User: What is the target, and where does the binder sit?

Advisor: It is an HNH nuclease domain-containing protein from a marine sediment metagenome, possibly just one domain of it. The site spans several helices and a long loop.

User: The target sequence is MARKLKTIRKNCDKLYREIITVRDEGRCQWCQKNTGQAVHHIIPRSKSAVLFHDLLNLILLCTPCHFKYHKDEAAGIYWFETTFSARWEYLHYPICDEWGKKLPRRNIIKSSWKKSDYEEIELSLKEKLAELKG

The starting design, a 71-residue minibinder, is QERLSFRQVQEKALEALAKRAGISPAEARRQLREVIEKVKRGEEFTSEQAKFFIAFLKDMYRVMLEQGLLQ

In silico complex, binder last:
Amino acid sequence: MARKLKTIRKNCDKLYREIITVRDEGRCQWCQKNTGQAVHHIIPRSKSAVLFHDLLNLILLCTPCHFKYHKDEAAGIYWFETTFSARWEYLHYPICDEWGKKLPRRNIIKSSWKKSDYEEIELSLKEKLAELKG
Amino acid sequence: QERLSFRQVQEKALEALAKRAGISPAEARRQLREVIEKVKRGEEFTSEQAKFFIAFLKDMYRVMLEQGLLQ
Repeated sequence: MARKLKTIRKNCDKLYREIITVRDEGRCQWCQKNTGQAVHHIIPRSKSAVLFHDLLNLILLCTPCHFKYHKDEAAGIYWFETTFSARWEYLHYPICDEWGKKLPRRNIIKSSWKKSDYEEIELSLKEKLAELKG
Repeated sequence: QERLSFRQVQEKALEALAKRAGISPAEARRQLREVIEKVKRGEEFTSEQAKFFIAFLKDMYRVMLEQGLLQ
């Protein structure tokens, strides 16, 4: 009766990839010319597991632009930061201490998600996909 | 013409989150302080802290967009 965690996680993966493809209109967001083929994580899992399923951390790229981002990360970051400045600020935890100072960026979050957490993520992604197709 | 400071954006976001979550502003501020301390120490969040932090960051994003600070 109960679904395995691995199955739920796999379904979350399929859902966010479909959502990003619809949101980004099937088009590479960097070159704006080619069909999107890869869903790229701006902040990699190694730096933040919390952002892994976050739709603002995900963007559709064609294979050439995806490769370009990996080969020349500085260029990719410059493009994303200048084009999606709000998302860039969001992804770098724009929080202040009690004196108004921005906290320095670092590898902040490793959390163990429970099965129930993944089920909540899955439900949220299903609802978002239905809204986009609606 | 005046831009909100990051502090002011954060306060608006926290207020919105508190209302949506049905908790007091003081409780929301306490939870944010706990998360901030973990960020400073490089410690892992619990699942509940991660959910709170994600919700807070999304409210920050929404406030920044509303204020015309972003595209």

How much of this is measured?

Advisor: Nothing: the structures are computed, and the rankings express predicted interface quality, untested by experiment.

User: Each candidate alters the binder in the current lead. What about Phe6Tyr/Leu65Phe? In helix 1, Phe6 rests on target Cys96 and Lys102; in helix 3, Leu65 grazes target Ala86.

Advisor: It ranks lower. The model cannot place this binder reliably, so neither replacement can be singled out.

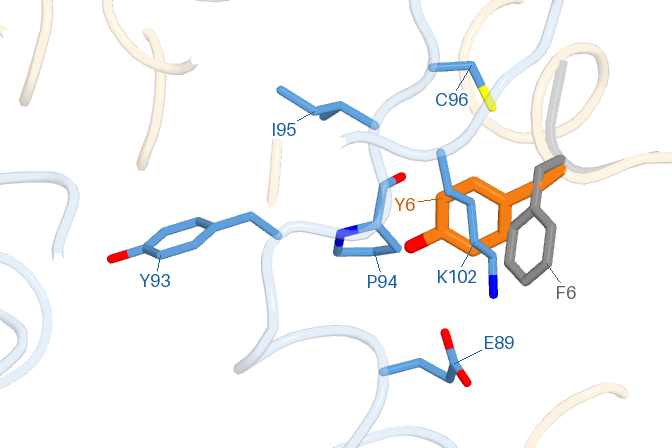
Phe6Tyr overlaid on the earlier pose near target Cys96 and Lys102, with the old side chain gray, the new orange and target residues blue. Here and below, any dashes link polar atoms that lie close in one sampled model; the text goes by what most predictions agree on, which may be fewer bonds.

User: And Phe6Trp/Leu57Lys? Leu57, in helix 3, lies against target Tyr90 and Tyr93.

Advisor: By the model, this is more likely to bind, and it becomes the current lead. Trp6 covers target Glu89, Tyr93, Pro94 and Lys102 and hydrogen-bonds to the Tyr93 backbone, while Lys57 bonds to the Tyr90 backbone. Both add hydrogen-bond donors, so either may help.

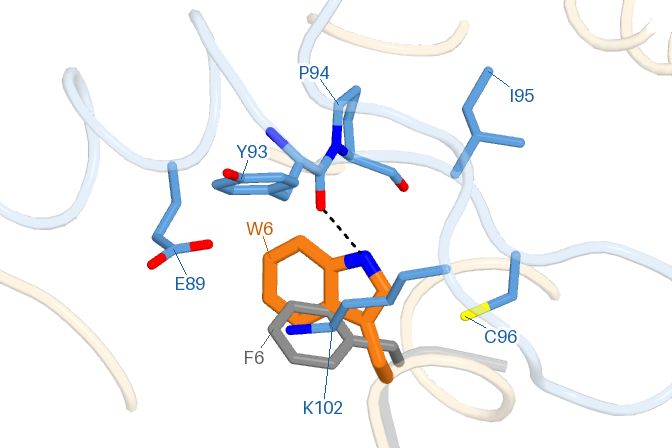
Phe6Trp beside target Glu89, Tyr93, Pro94 and Lys102.

User: What does Tyr61Lys do? That helix 3 ring touches target Leu56, Ala86, Arg87 and Tyr90.

Advisor: The candidate ranks lower. Lys61 forms a salt bridge with target Asp54 but lets go of Ala86 and Arg87, suggesting that the ring's coverage is worth more.

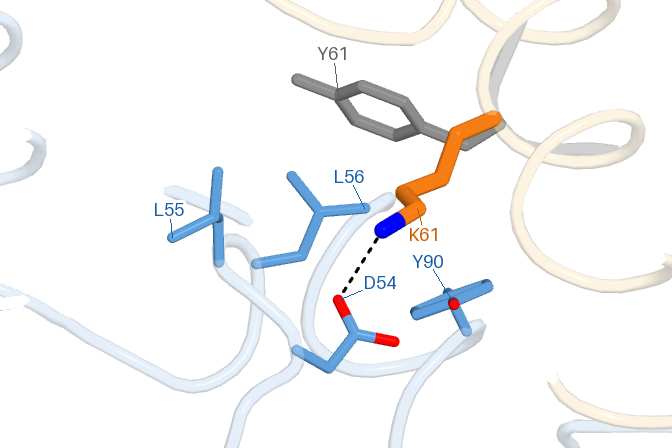
Tyr61Lys near target Asp54, Leu56 and Tyr90, with the old binder overlaid on the new pose.

User: How about Trp6Pro/Lys58Gln? Trp6 has its broad patch, and Lys58, in helix 3, pairs with target Asp54 and touches Tyr90.

Advisor: Binding is less likely, by the model. Pro6 keeps only target Tyr93 and Pro94, without the hydrogen bond, and neutral Gln58 loses the salt bridge. Either loss could be responsible.

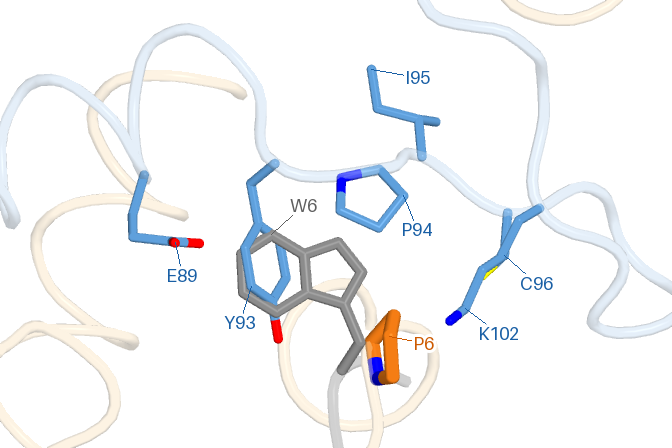
Trp6Pro beside target Tyr93 and Pro94.

User: Take Ile36Trp/Lys57Arg. Ile36, in helix 2, meets target Ile95, Asp97 and Leu103; Lys57 meets Tyr90 and Pro94.

Advisor: This pair ranks lower. Trp36 adds target Glu98, and Arg57 gives up Pro94 but gains a salt bridge with Asp54. These mostly richer contacts don't explain the drop.

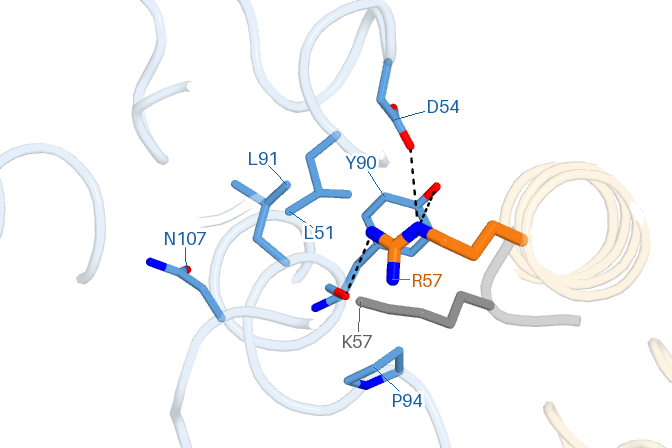
Lys57Arg near target Asp54, Tyr90 and Pro94.

User: And Phe45Tyr/Phe53Leu? Phe45, in a loop, touches target Ile108 and bonds backbone to backbone with Ile109. Phe53, in helix 3, touches Ile95 and Ile108.

Advisor: The model finds it far less likely to bind and settles on no dependable placement. An added hydroxyl or a lost ring could disturb the nonpolar cluster around target Ile108.

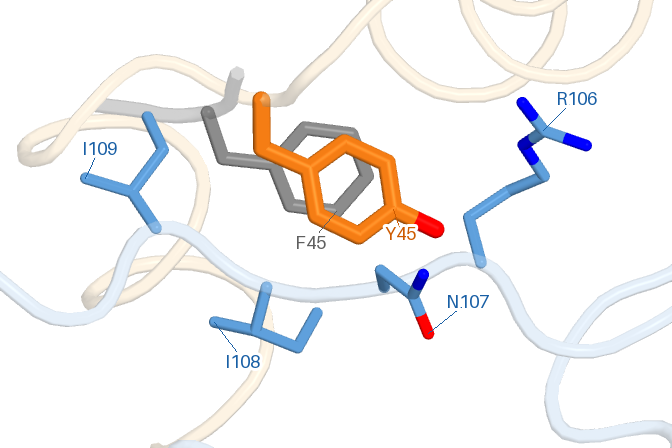
Phe45Tyr beside target Ile108 and Ile109.

User: What of Lys57Asp/Lys58Arg? Both lysines touch target Tyr90, and Lys58 pairs with Asp54.

Advisor: It ranks lower. The binder shifts, with Asp57 close to the like-charged target Asp54 and Arg58 bonding to Ser124 instead. Repulsion and the lost salt bridge are both plausible causes.

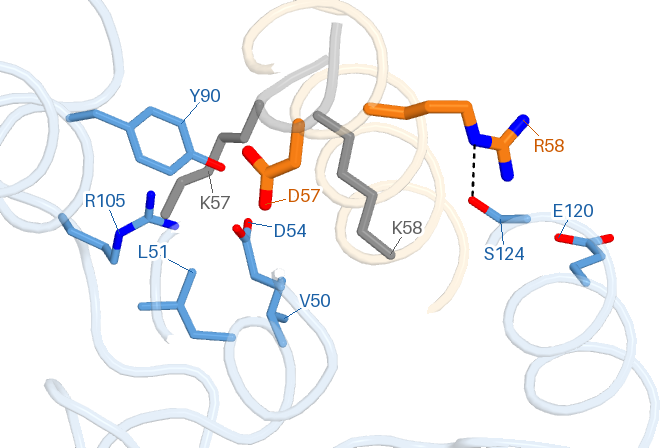
Lys57Asp/Lys58Arg near target Asp54, Tyr90 and Ser124, with the old binder overlaid on the new pose.

User: Does Arg7Tyr matter? Arg7, in helix 1, hydrogen-bonds to the backbone of target Glu98.

Advisor: The ranking hardly moves, so the current lead stays. Tyr7 only brushes target Asp97, Glu98 and Gly100, so that bond seems dispensable.

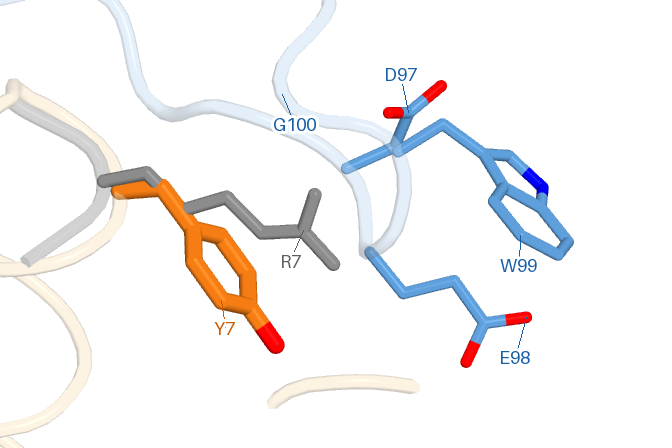
Arg7Tyr near target Asp97, Glu98 and Gly100.

User: Consider Trp6Ile/Ile54Tyr. Trp6 still bonds to target Tyr93; Ile54, in helix 3, contacts target Val50, Ile108 and Trp113.

Advisor: It ranks about level, and neither replacement is kept. In a shifted pose, Ile6 touches target Glu89 and Tyr90, while Tyr54 skims Val50 and Trp113. The two effects might cancel.

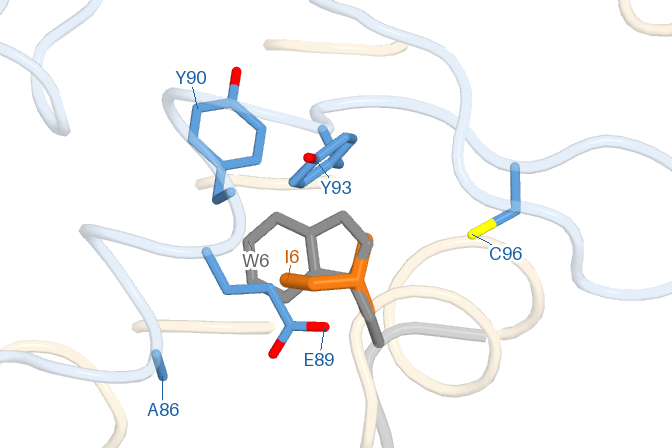
Trp6Ile near target Glu89 and Tyr90, with the old binder overlaid on the new pose.

User: And Glu44Trp? This loop residue touches target Ile109 and Lys110 and hydrogen-bonds to Ser111.

Advisor: By the model, it is less likely to bind. Trp44 spreads from target Asn107 to Lys110, but the Ser111 bonds vanish, as does binder Phe45's backbone bond. Bulk apparently cannot replace that polar pairing.

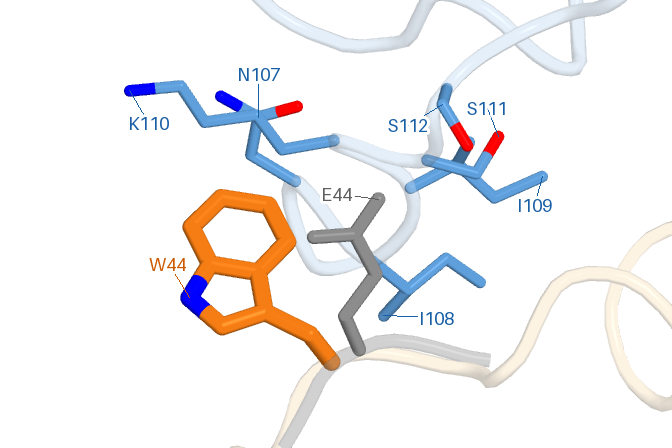
Glu44Trp along target Asn107 to Ser112.

User: What about Phe53Met, where the ring touches target Ile95 and Ile108?

Advisor: That ranks lower. Met53 holds only Ile95, so a flexible chain probably bridges the two isoleucines less well than a ring.

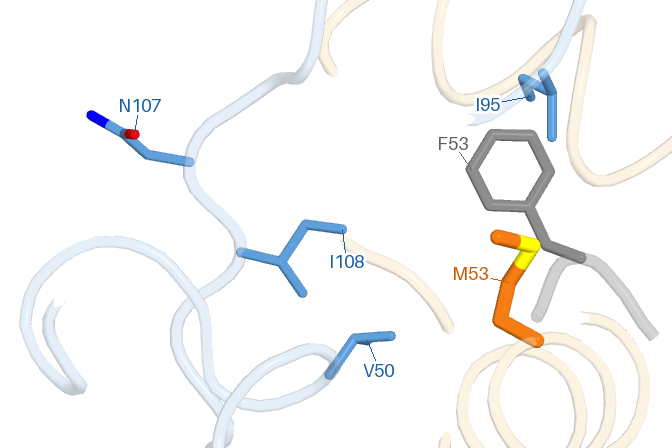
Phe53Met near target Ile95 and Ile108.

User: And Ile54Tyr alone, at the contact with target Val50, Ile108 and Trp113?

Advisor: It ranks higher and becomes the current lead. Tyr54 lies against Trp113, and the binder shifts so that its Val39 backbone bonds to target Asn107. Aromatic contact or the new seating may help. Since the same replacement made no headway alongside Ile6, Trp6 appears useful.

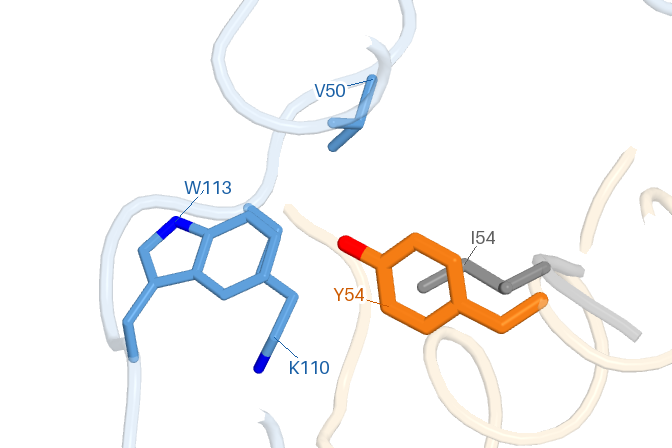
Ile54Tyr near target Val50, Lys110 and Trp113, with the old binder overlaid on the new pose.

User: How does Lys51Arg/Tyr54Phe fare? Lys51, in helix 3, forms a salt bridge with target Glu120, and Tyr54 touches Trp113.

Advisor: It is far more likely to bind, by the model, and takes over as the current lead. Arg51 keeps the salt bridge, while Phe54 reaches target Val50 and Lys110 as well as Trp113. The ring may settle in better without a hydroxyl, though this pair alone cannot assign credit.

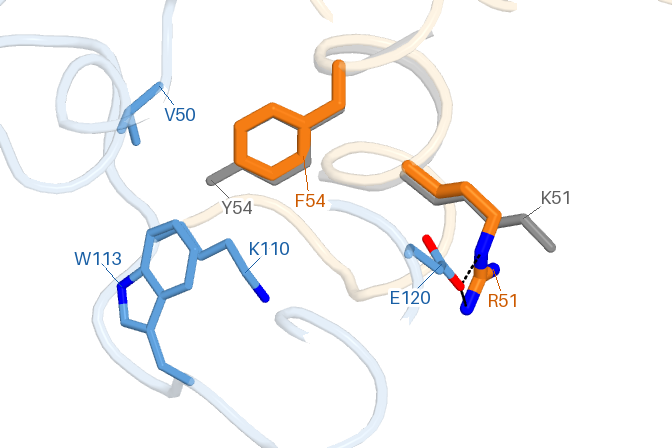
Lys51Arg/Tyr54Phe beside target Val50, Lys110, Trp113 and Glu120.

User: And Arg7Ala/Ala21Gln, both in helix 1? Arg7 now touches target Gly100, and Ala21 has no lasting contact.

Advisor: The ranking is essentially unchanged, and the current lead stays. Ala7 grazes target Cys96 and Gly100, and Gln21 remains unengaged. Both positions look peripheral.

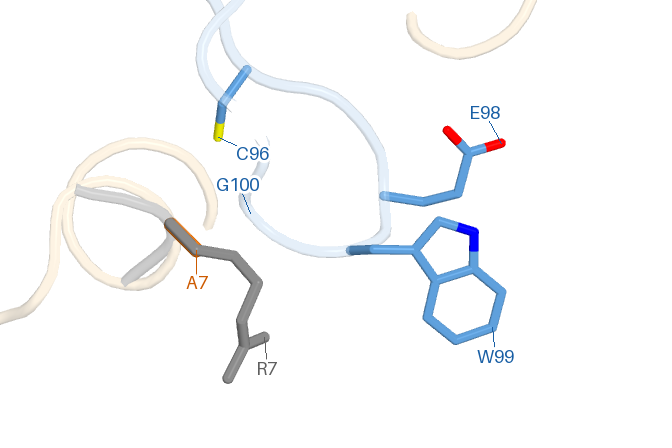
Arg7Ala near target Cys96 and Gly100.

User: What does Phe54Tyr do, with Phe54 against target Val50, Lys110 and Trp113?

Advisor: It ranks lower. Tyr54 keeps Lys110 and Trp113 but loses Val50. Only the hydroxyl differs, which suggests that this largely nonpolar spot prefers a plain ring.

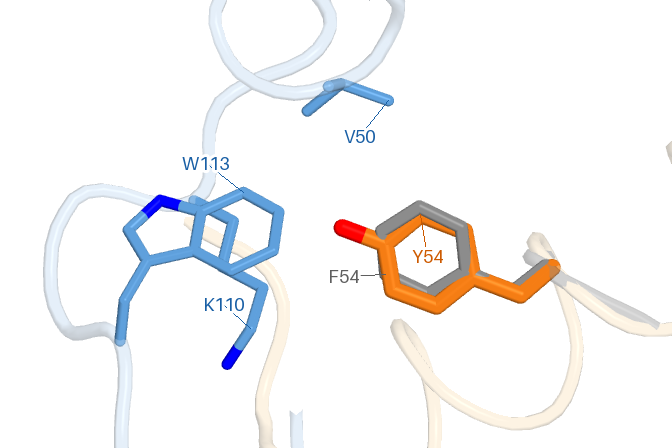
Phe54Tyr beside target Val50, Lys110 and Trp113.

User: And Phe54Tyr/Tyr61Glu? Phe54 sits as before, and Tyr61 now touches target Leu55, Leu56 and Lys128.

Advisor: The model rates binding less likely. Tyr54 retains only target Trp113, and Glu61 loses Leu55 but forms a salt bridge with Lys128. Tyr54 already costs something alone, so the effect of Glu61 is unclear.

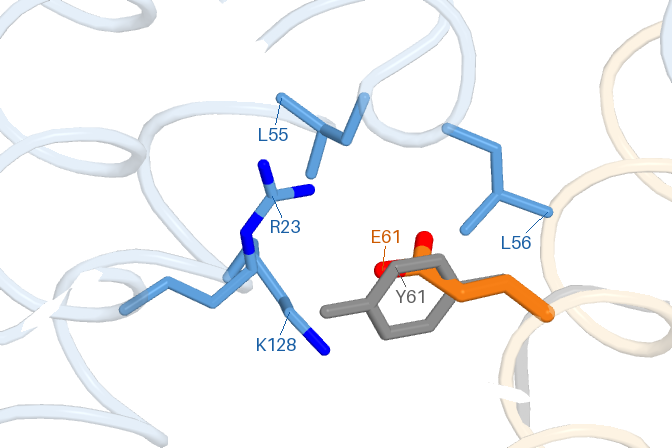
Tyr61Glu near target Leu55, Leu56 and Lys128.

User: What about Val39Asn/Lys58Arg? Val39, in helix 2, nestles among target Ile95, Leu103, Asn107 and Ile108. Lys58 now touches Ser124 and pairs with Glu127.

Advisor: This ranks far lower. Asn39 touches just target Ile95 and Arg106, losing the backbone bond to Asn107, and Arg58 bonds to Ser124 without the salt bridge. A polar amide probably suits that greasy pocket poorly, but either replacement may contribute.

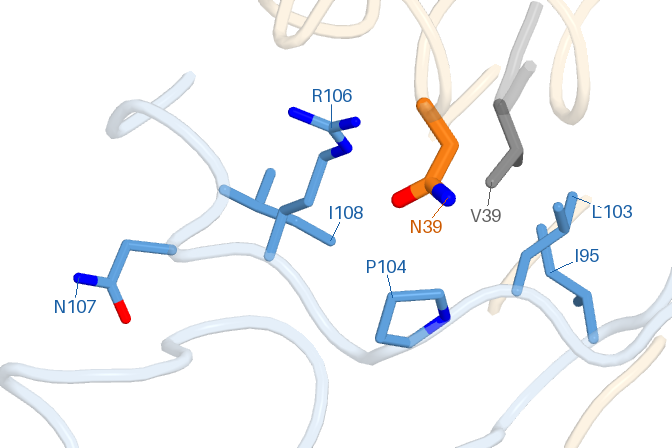
Val39Asn among target Ile95, Leu103, Arg106, Asn107 and Ile108.

User: Which design is best overall?

Advisor: The one carrying Phe6Trp/Lys51Arg/Ile54Phe/Leu57Lys, which ranks far higher than the start and has a confidently predicted interface: QERLSWRQVQEKALEALAKRAGISPAEARRQLREVIEKVKRGEEFTSEQARFFFAFKKDMYRVMLEQGLLQ

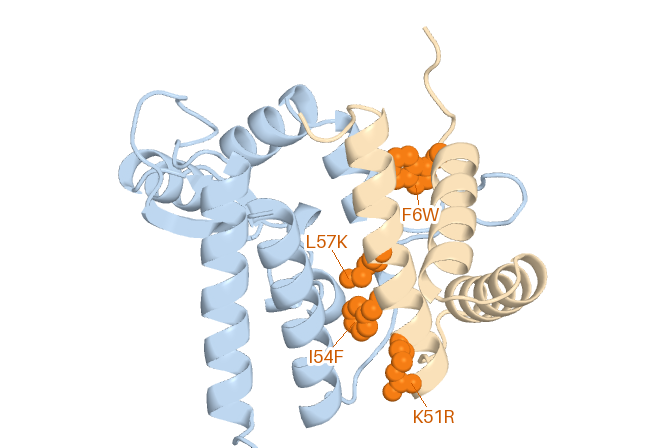
The final complex, with the target pale blue, the binder pale orange and side chains that differ from the start as orange spheres.

User: So what does this target want from a binder?

Advisor: The predictions favor aromatic rings on its nonpolar patches. The clearest cases are binder Phe54 against target Val50 and Trp113, Phe53 across Ile95 and Ile108, Tyr61 by Leu56, and Trp6 near Tyr90 and Tyr93. Binder Glu44 is favored for its bonds to target Ser111.

The support is less direct for binder Val39 and Phe45 around target Ile108, and for positive charges at binder positions 51, 57 and 58, facing target Glu120, Asp54 and Glu127, because these were changed only in pairs. Binder positions 7 and 21 seem tolerant.

The predictions argue against a hydroxyl on the ring at 54, methionine at 53, lysine at 61 and tryptophan at 44. More tentatively, they disfavor a polar residue at 39, an acid at 57 and arginine at 58.